The starting design is a 117-residue nanobody (VHH) that sits against helices and neighboring loops of its target, a DUF4157 domain-containing protein from Cytophagales.

Target sequence: MKFKGFLLNVSFLWVEGMAFFPFILLRHKSPDRFLLNHERIHLKQQLELGLILFYIWYLTEYLIRLARYRKHYLAYLHISFEKEAYQNQGDLDYLKTRTFWAFWKYL

Starting nanobody: EVQLVESGGGLVQPGGSLTLSCAASGFTFSDFNMAWYRQAPGKKRELVALIAGEYTPSYMDSVKGRFTISRDNAKNSVYLQMNSLRAEDTAVYYCAAYEPFSGGKSWGQGTLVTVSS

This is the structural model for those sequences.
Amino acid sequence: MKFKGFLLNVSFLWVEGMAFFPFILLRHKSPDRFLLNHERIHLKQQLELGLILFYIWYLTEYLIRLARYRKHYLAYLHISFEKEAYQNQGDLDYLKTRTFWAFWKYL
Amino acid sequence: EVQLVESGGGLVQPGGSLTLSCAASGFTFSDFNMAWYRQAPGKKRELVALIAGEYTPSYMDSVKGRFTISRDNAKNSVYLQMNSLRAEDTAVYYCAAYEPFSGGKSWGQGTLVTVSS
């Protein structure tokens, strides 16, 4: 399927972009293509897990990584969902060949 | 306050190579994702390359295989190695730093790259 998400411009958003299935929330109207692909990878992750489990898993990994690294940035970057997204955001065709539960490989 | 100073721009012939540098100060450099943008005359600024942590850098399609972004956290610097330059690469190149969580961008002043015979 070619679902790309519904883009919403939220000018007061505290981050540049955020995936909240089926929406991608954007602070600015003209997002970078890498940002957009990054958030679309997150939409697929959310579709596979459901929103609630996705965010519970995300927070759990964040807290585990935060305890290990003691820095927000390192904790954020080592979350499996974020590893998958950052590693693949430059490949605009990635979602065409992405396997089910691909984030699992980044744990 | 974030400060970014680009250097290394100039005039180069088609097929030539050039290395751009961006010296960063005023923030914890290792905590920021870094990028190069470019703006050709009469066009909008566009993302060329982005480097986040130690992950594989991202590139716009037209520069893949020709440009390489890298960073040196010890020198607070990010680089853009540009090979096989084409006339279409002529632009002012800007260094950008992304705030760790928000993704907000800070910009340098730009360095001009002209690719011409």
């Amino acid at each position: 399927m070619k679902f790309k998400g519904f883009l919403l411009n939220v000018s007061f958003l505290w981050v540049e972009g955020m995936a909240f299935f089926p929406f991608i929330l954007l602070r600015h109207k003209s997002p970078d293509r890498f940002l957009l692909n990054h958030e679309r990878i997150h939409l697929k992750q959310q579709l596979e897990l459901g929103l609630i489990l996705f965010y519970i898993w995300y927070l759990t990994e964040y807290l585990i990584r935060l305890a290990r690294y003691r820095k927000h940035y390192l904790a954020y970057l080592h979350i499996s969902f974020e590893k998958e997204a950052y590693q693949n955001q430059g490949d605009l065709d990635y979602l065409k060949t992405r396997t089910f539960w691909a984030f699992w490989k980044y744990l | 306050e974030v400060q970014l100073v680009e250097s290394g721009g100039g005039l180069v012939q088609p097929g030539g190579s050039l290395t751009l540098s961006c010296a960063a100060s005023g923030f914890t450099f290792s905590d920021f994702n870094m990028a190069w943008y470019r703006q050709a005359p009469g066009k909008k600024r566009e993302l060329v390359a982005l480097i986040a942590g130690e992950y594989t850098p991202s590139y716009m399609d037209s520069v893949k295989g020709r440009f390489t972004i890298s960073r040196d956290n010890a020198k607070n610097s990010v680089y853009l190695q540009m090979n096989s330059l084409r006339a279409e690469d002529t632009a002012v190149y800007y260094c950008a730093a992304y705030e760790p969580f928000s993704g907000g961008k800070s910009w340098g002043q730009g360095t001009l790259v002209t690719v011409s015979s």

All structures and binding effects here are computed, with a model's rating of the interface standing in for measurement. Numbering is sequential along each chain and follows no antibody scheme.

In CDR1, Asp31 forms a salt bridge with target Lys71, and Asn33 hydrogen bonds to target Tyr73 and Tyr86. CDR2 covers target Phe34, Leu77, Lys83, Tyr86 and Gln87, while CDR3 reaches target His72 and Glu16. The framework also takes part, with Tyr37 and Leu47 lying against target Asp32. Each round mutates the best design so far, called the parent sequence, and is compared with it.

## Round 1: G104E

G104E is predicted to stabilize the complex. Gly104 in CDR3 only grazes target Glu16, whereas glutamate forms a salt bridge with target Arg27. The backbone of binder Ser102 also gains a hydrogen bond to that arginine. Pairing with its positive charge plausibly explains the gain, and G104E enters the parent sequence.

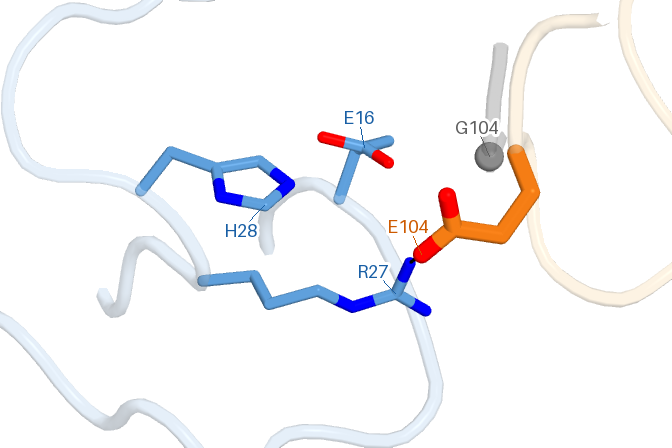
G104E beside target Glu16, Arg27 and His28, with the old side chain in gray, the new one in orange and target residues in blue. Only one of the repeated predictions is pictured each time, with dashes for its possible hydrogen bonds; the text counts only contacts that most of the models share.

## Round 2: A52R+S58L

A52R+S58L is far inferior by the score and is dropped. In the parent's CDR2, Ala52 rests on target Tyr86, and Ser58 touches target Phe34 and hydrogen bonds to target Gln89. The variant cannot be placed reliably, so its contacts are unknown. Crowding by arginine and loss of the serine hydroxyl are both possible causes.

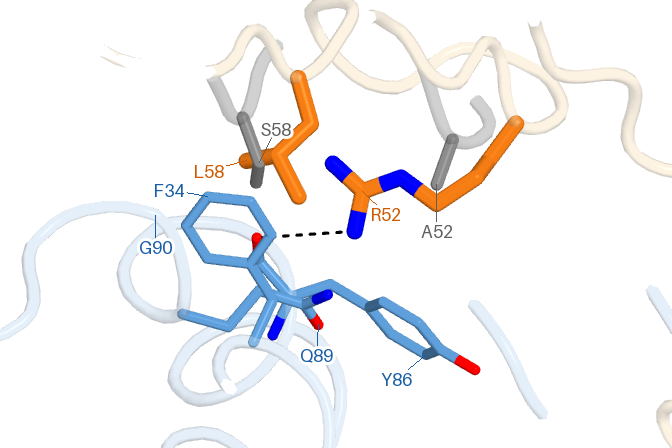
A52R+S58L with target Phe34, Tyr86, Gln89 and Gly90.

## Round 3: N33V

N33V is expected to hurt binding greatly. Asn33 in CDR1 lies against target Tyr73 and hydrogen bonds to it, while the valine variant yields no trustworthy binding geometry. Valine's side chain cannot make that bond, which suggests that the polar amide matters. Asn33 stays.

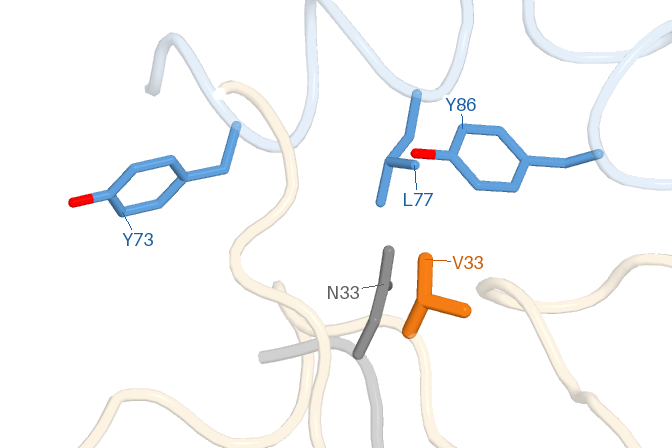
N33V with target Tyr73, Leu77 and Tyr86.

## Round 4: T56V

With T56V, the nanobody is predicted to bind more weakly. Thr56 in CDR2 hydrogen bonds to target Gln87 through both backbone and side chain. Valine has nearly the same shape and touches the glutamine, but keeps only the backbone bond. Binder Tyr55 also loses contact with target Tyr86. The missing hydroxyl is the likely cost, and threonine is retained.

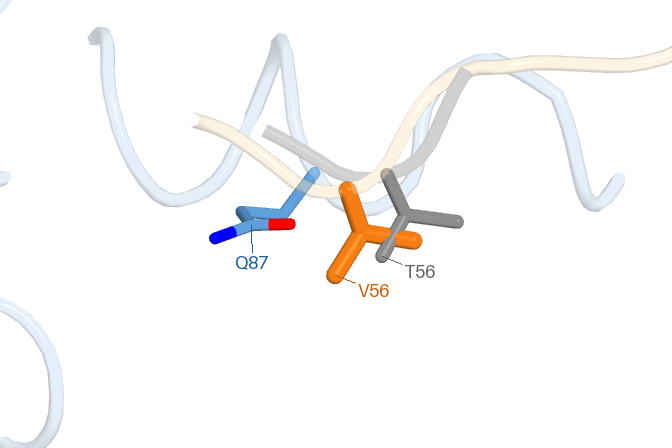
T56V with target Gln87.

## Round 5: G53E+Y59V

G53E+Y59V is computed to be highly unfavorable and is discarded. In CDR2, the backbone of Gly53 hydrogen bonds to target Tyr73, while Tyr59 only brushes target Phe34 and Gly90. The variant's placement is too uncertain to read. There may be no room for glutamate at position 53, but neither mutation is tested alone.

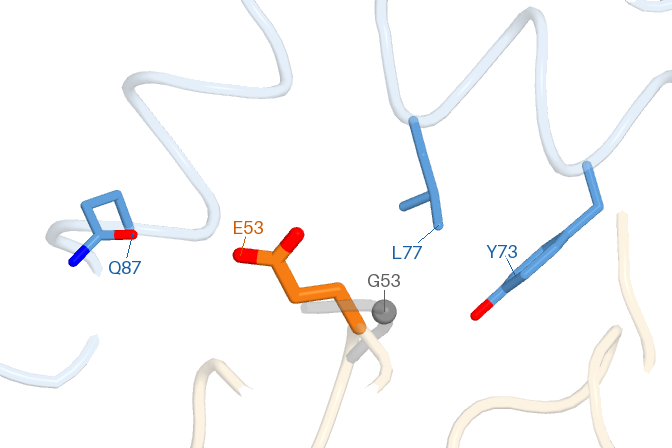
G53E, with the variant laid onto the earlier design's pose, near target Tyr73, Leu77 and Gln87.

## Round 6: F32Y+Y98S

F32Y+Y98S leaves predicted binding about the same. Either ring at CDR1 position 32 scarcely reaches target Tyr73. In CDR3, serine gives up Tyr98's faint contact with target Asp32, while Pro100 gains contact with target Tyr76, and Phe101 with target Val15 and Tyr76. Neither replaced side chain seems to contribute much in this setting, and the parent sequence stands.

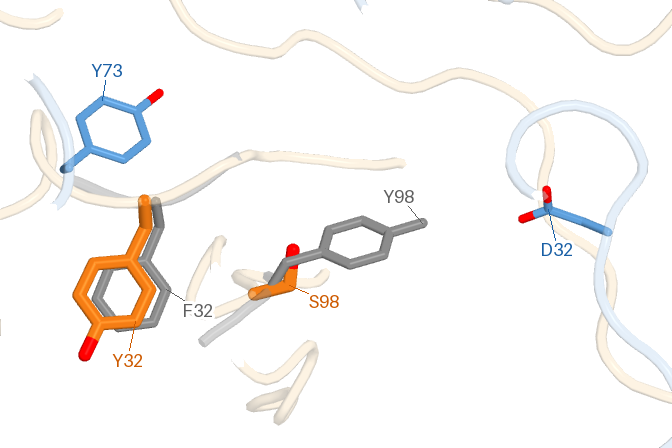
F32Y+Y98S with target Asp32 and Tyr73.

## Round 7: P100A+F101L

P100A+F101L is computed to be roughly neutral. In CDR3, Ala100 keeps proline's contact with target Tyr73, Leu101 keeps phenylalanine's with target His72, and both reach target Tyr76. Leu101 also makes a main-chain hydrogen bond with target Glu16. These added contacts bring no clear benefit, so the pair is not kept.

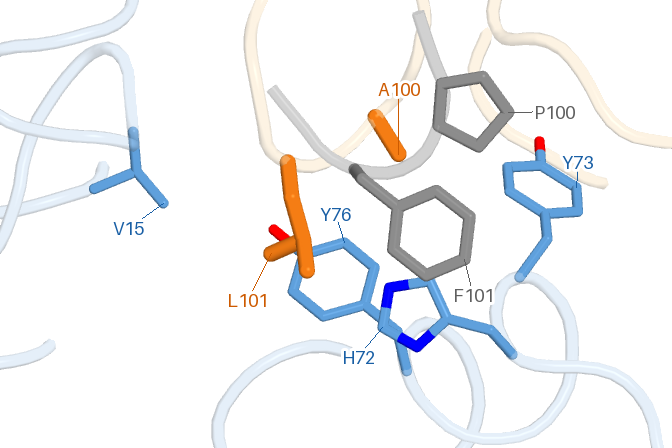
P100A+F101L with target Val15, His72, Tyr73 and Tyr76.

## Round 8: Y55L+F101L

The Y55L+F101L variant is predicted to bind much more tightly and becomes the parent sequence. Tyr55 in CDR2 lies against target Leu77, Lys83 and Tyr86 and hydrogen bonds to the Leu77 backbone. Leucine loses that bond, preserves the packing and adds target Gln87. Leu101 touches target His72 as phenylalanine does. Elsewhere, the backbone of binder Phe32 gains a hydrogen bond to target Tyr73, and binder Lys105 a salt bridge with target Glu16.

A compact aliphatic side chain may fit this helical patch better than a ring. Round 7 makes Y55L the likelier contributor, although no variant isolates it.

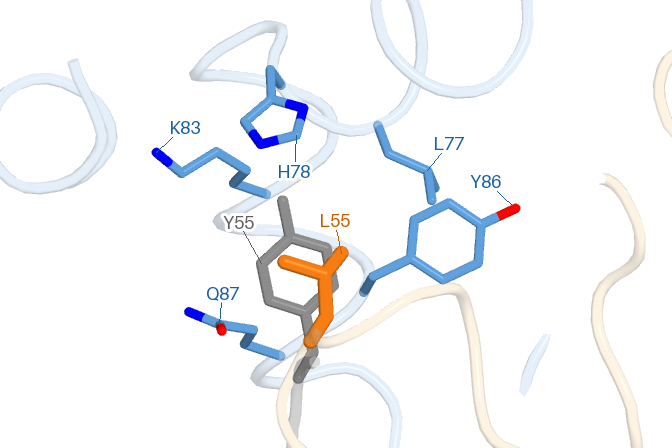
Y55L with target Leu77, His78, Lys83, Tyr86 and Gln87.

## Round 9: F32Y+E99N

F32Y+E99N is expected to help, and both mutations are carried forward. Their own contacts do not explain why: position 32 keeps its backbone bond to target Tyr73, and neither residue at CDR3 position 99 has a lasting target contact.

The effect may be indirect. Binder Asn33 gains a backbone hydrogen bond to target Tyr73, and binder Tyr98 now rests on target Glu16 and bonds to its backbone, although binder Ser102 loses its bond to target Arg27.

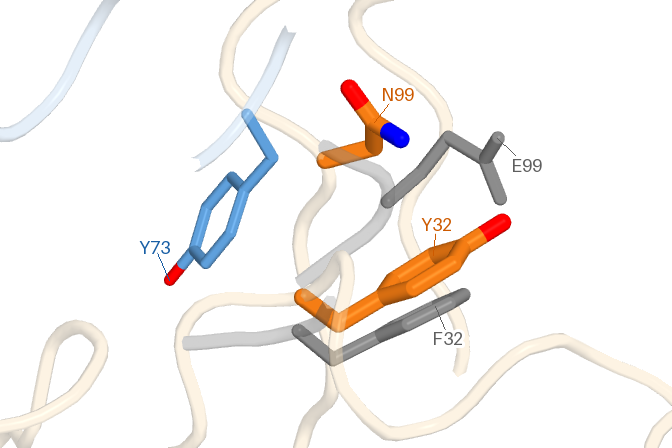
F32Y+E99N with target Tyr73.

## Round 10: D31V

D31V is predicted to destabilize the complex severely and is rejected. Valine still touches target Tyr73 but cannot form aspartate's salt bridge with target Lys71. Binder Tyr32 and Asn33 also lose their backbone bonds to target Tyr73, and binder Leu50 leaves target Phe34. These wider losses suggest that a branched, nonpolar residue disturbs the seating of CDR1.

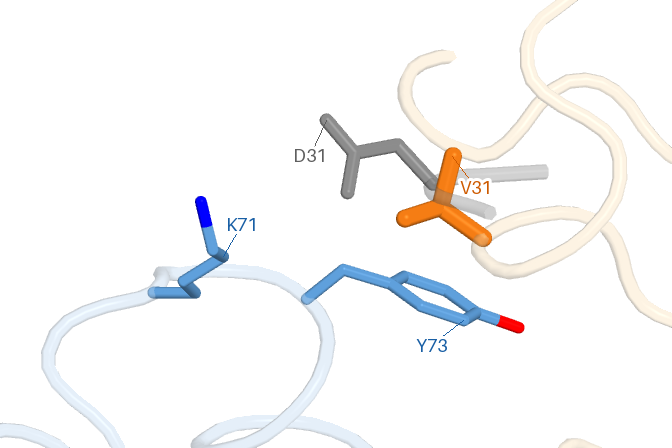
D31V with target Lys71 and Tyr73.

## Round 11: A52V+P100L

By the score, A52V+P100L is far inferior, so the parent sequence is unchanged. Val52 adds target Leu77 to alanine's contact with target Tyr86, and Leu100 covers target Tyr73 and Tyr76 as proline does. However, binder Asn33 loses its backbone bond to target Tyr73 and its bond to target Tyr86, and binder Leu50 parts from target Phe34. Extra bulk at either site may push these neighbors out of position.

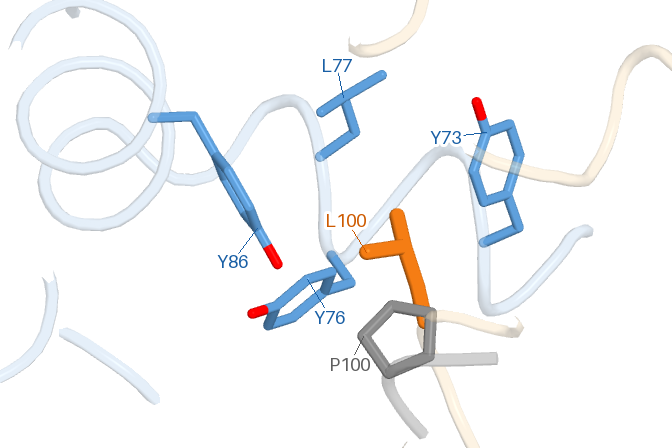
P100L with target Tyr73, Tyr76, Leu77 and Tyr86.

## Round 12: Y59W+Y98M

Y59W+Y98M is expected to hurt and is set aside. Tryptophan at position 59 remains as peripheral as tyrosine. Met98 keeps neither Tyr98's packing against target Glu16 nor its hydrogen bond. Also lost are binder Lys105's salt bridge with that glutamate and binder Leu101's backbone bond to target Trp14. A loosened CDR3 is a reasonable inference, though the two mutations are not separated.

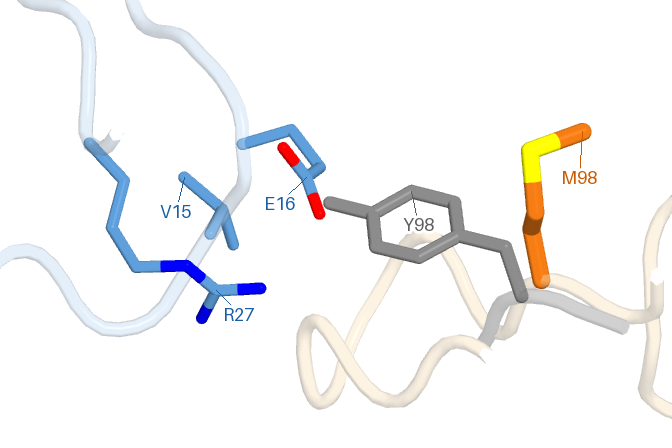
Y98M with target Val15, Glu16 and Arg27.

## Round 13: D31N

D31N makes little difference to predicted binding, and Asp31 is kept. Asparagine stays against target Tyr73 without the salt bridge to target Lys71, and binder Leu50 loses contact with target Tyr86. The charge pair therefore appears dispensable. Valine's penalty in round 10 more likely reflects its shape or lack of polarity.

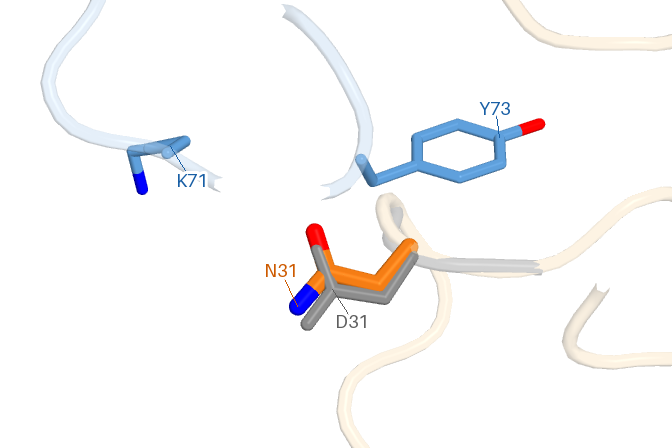
D31N with target Lys71 and Tyr73.

## Round 14: Y98S+G103R

Y98S+G103R is computed to be unfavorable and is not adopted. Serine loses Tyr98's hold on target Glu16. Arg103 trades glycine's backbone bond to target Arg27 for bonds to the backbone of target Phe12 and Leu13. It also lies against target Trp14 and Arg27, bringing two positive charges close together.

Repulsion, the loss of tyrosine, or both could be responsible. Y98S is part of a neutral pair in round 6, but Tyr98 does not yet engage target Glu16 in that parent sequence.

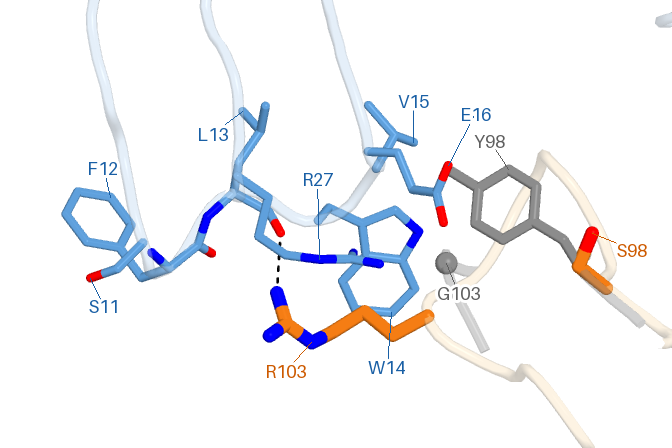
Y98S+G103R with target Phe12, Leu13, Trp14, Glu16 and Arg27.

## Round 15: L50F+L101F

The L50F+L101F variant is predicted to bind more weakly, so both leucines remain. Phe50 in CDR2 keeps contact with target Phe34 and Tyr86 and adds target Gln89. Phe101 still meets target His72 and Tyr76 but lacks the backbone bond to target Trp14. Binder Asn33 loses its backbone bond to target Tyr73, and binder Ser58 its bond to target Gln89. One or both rings may displace nearby polar groups.

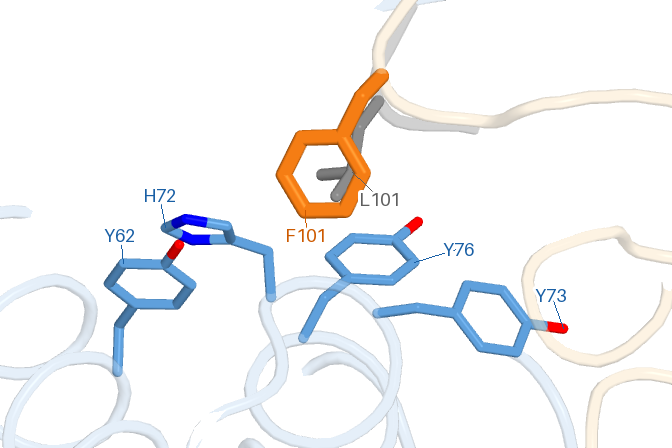
L101F with target Tyr62, His72, Tyr73 and Tyr76.

## Round 16: Y32V+Y59P

Y32V+Y59P is about level with the parent sequence by the score and is not carried forward. Val32 preserves the bond to target Tyr73, which uses the backbone and needs no ring. Pro59, like tyrosine, only skims target Phe34 and Gly90. Binder Ala52 and Ser58 gain some packing, perhaps offsetting contacts lost between binder Asp31 and target Tyr73 and between binder Tyr37 and target Asp32.

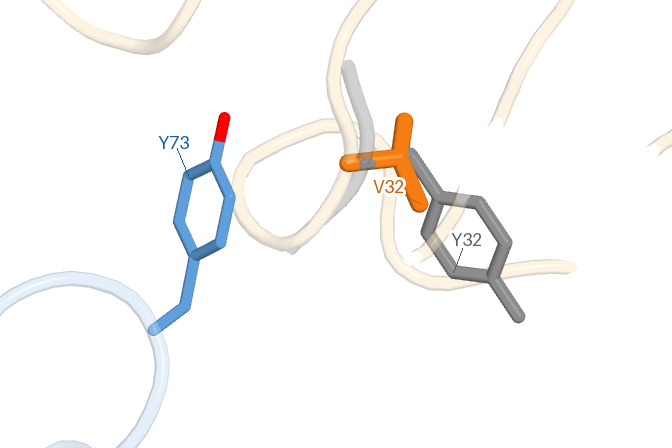
Y32V with target Tyr73.

## What the target wants from a binder

The best design comes from round 9. It carries F32Y+Y55L+E99N+F101L+G104E, has a confidently modelled interface, and is predicted to bind much more tightly than the start.

Final nanobody: EVQLVESGGGLVQPGGSLTLSCAASGFTFSDYNMAWYRQAPGKKRELVALIAGELTPSYMDSVKGRFTISRDNAKNSVYLQMNSLRAEDTAVYYCAAYNPLSGEKSWGQGTLVTVSS

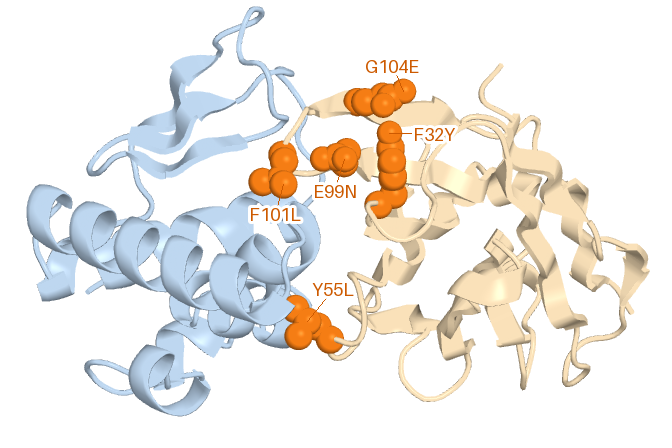
The whole final complex, with the target in pale blue, the binder in pale orange and side chains that differ from the start as orange spheres.

The predictions favor a close, hydrogen-bonded fit around target Tyr73, Tyr86 and Gln87. On the binder, that means Asp or Asn at 31, an amide at 33 and a hydroxyl at 56. Paired mutations suggest, less firmly, small residues at 52, 53 and 58 and leucines at 50, 55 and 101.

Facing the target loops that carry Glu16 and Arg27, the favored CDR3 has Tyr98, Gly103, Glu104 and Lys105, although Glu104's salt bridge is not among the final contacts. Binder position 32 bonds through its backbone and appears tolerant, and position 59 stays at the margin.

The predictions argue against valine in place of the polar residues at 31, 33 or 56, and probably against extra bulk at 52 or 53 or a positive charge beside target Arg27.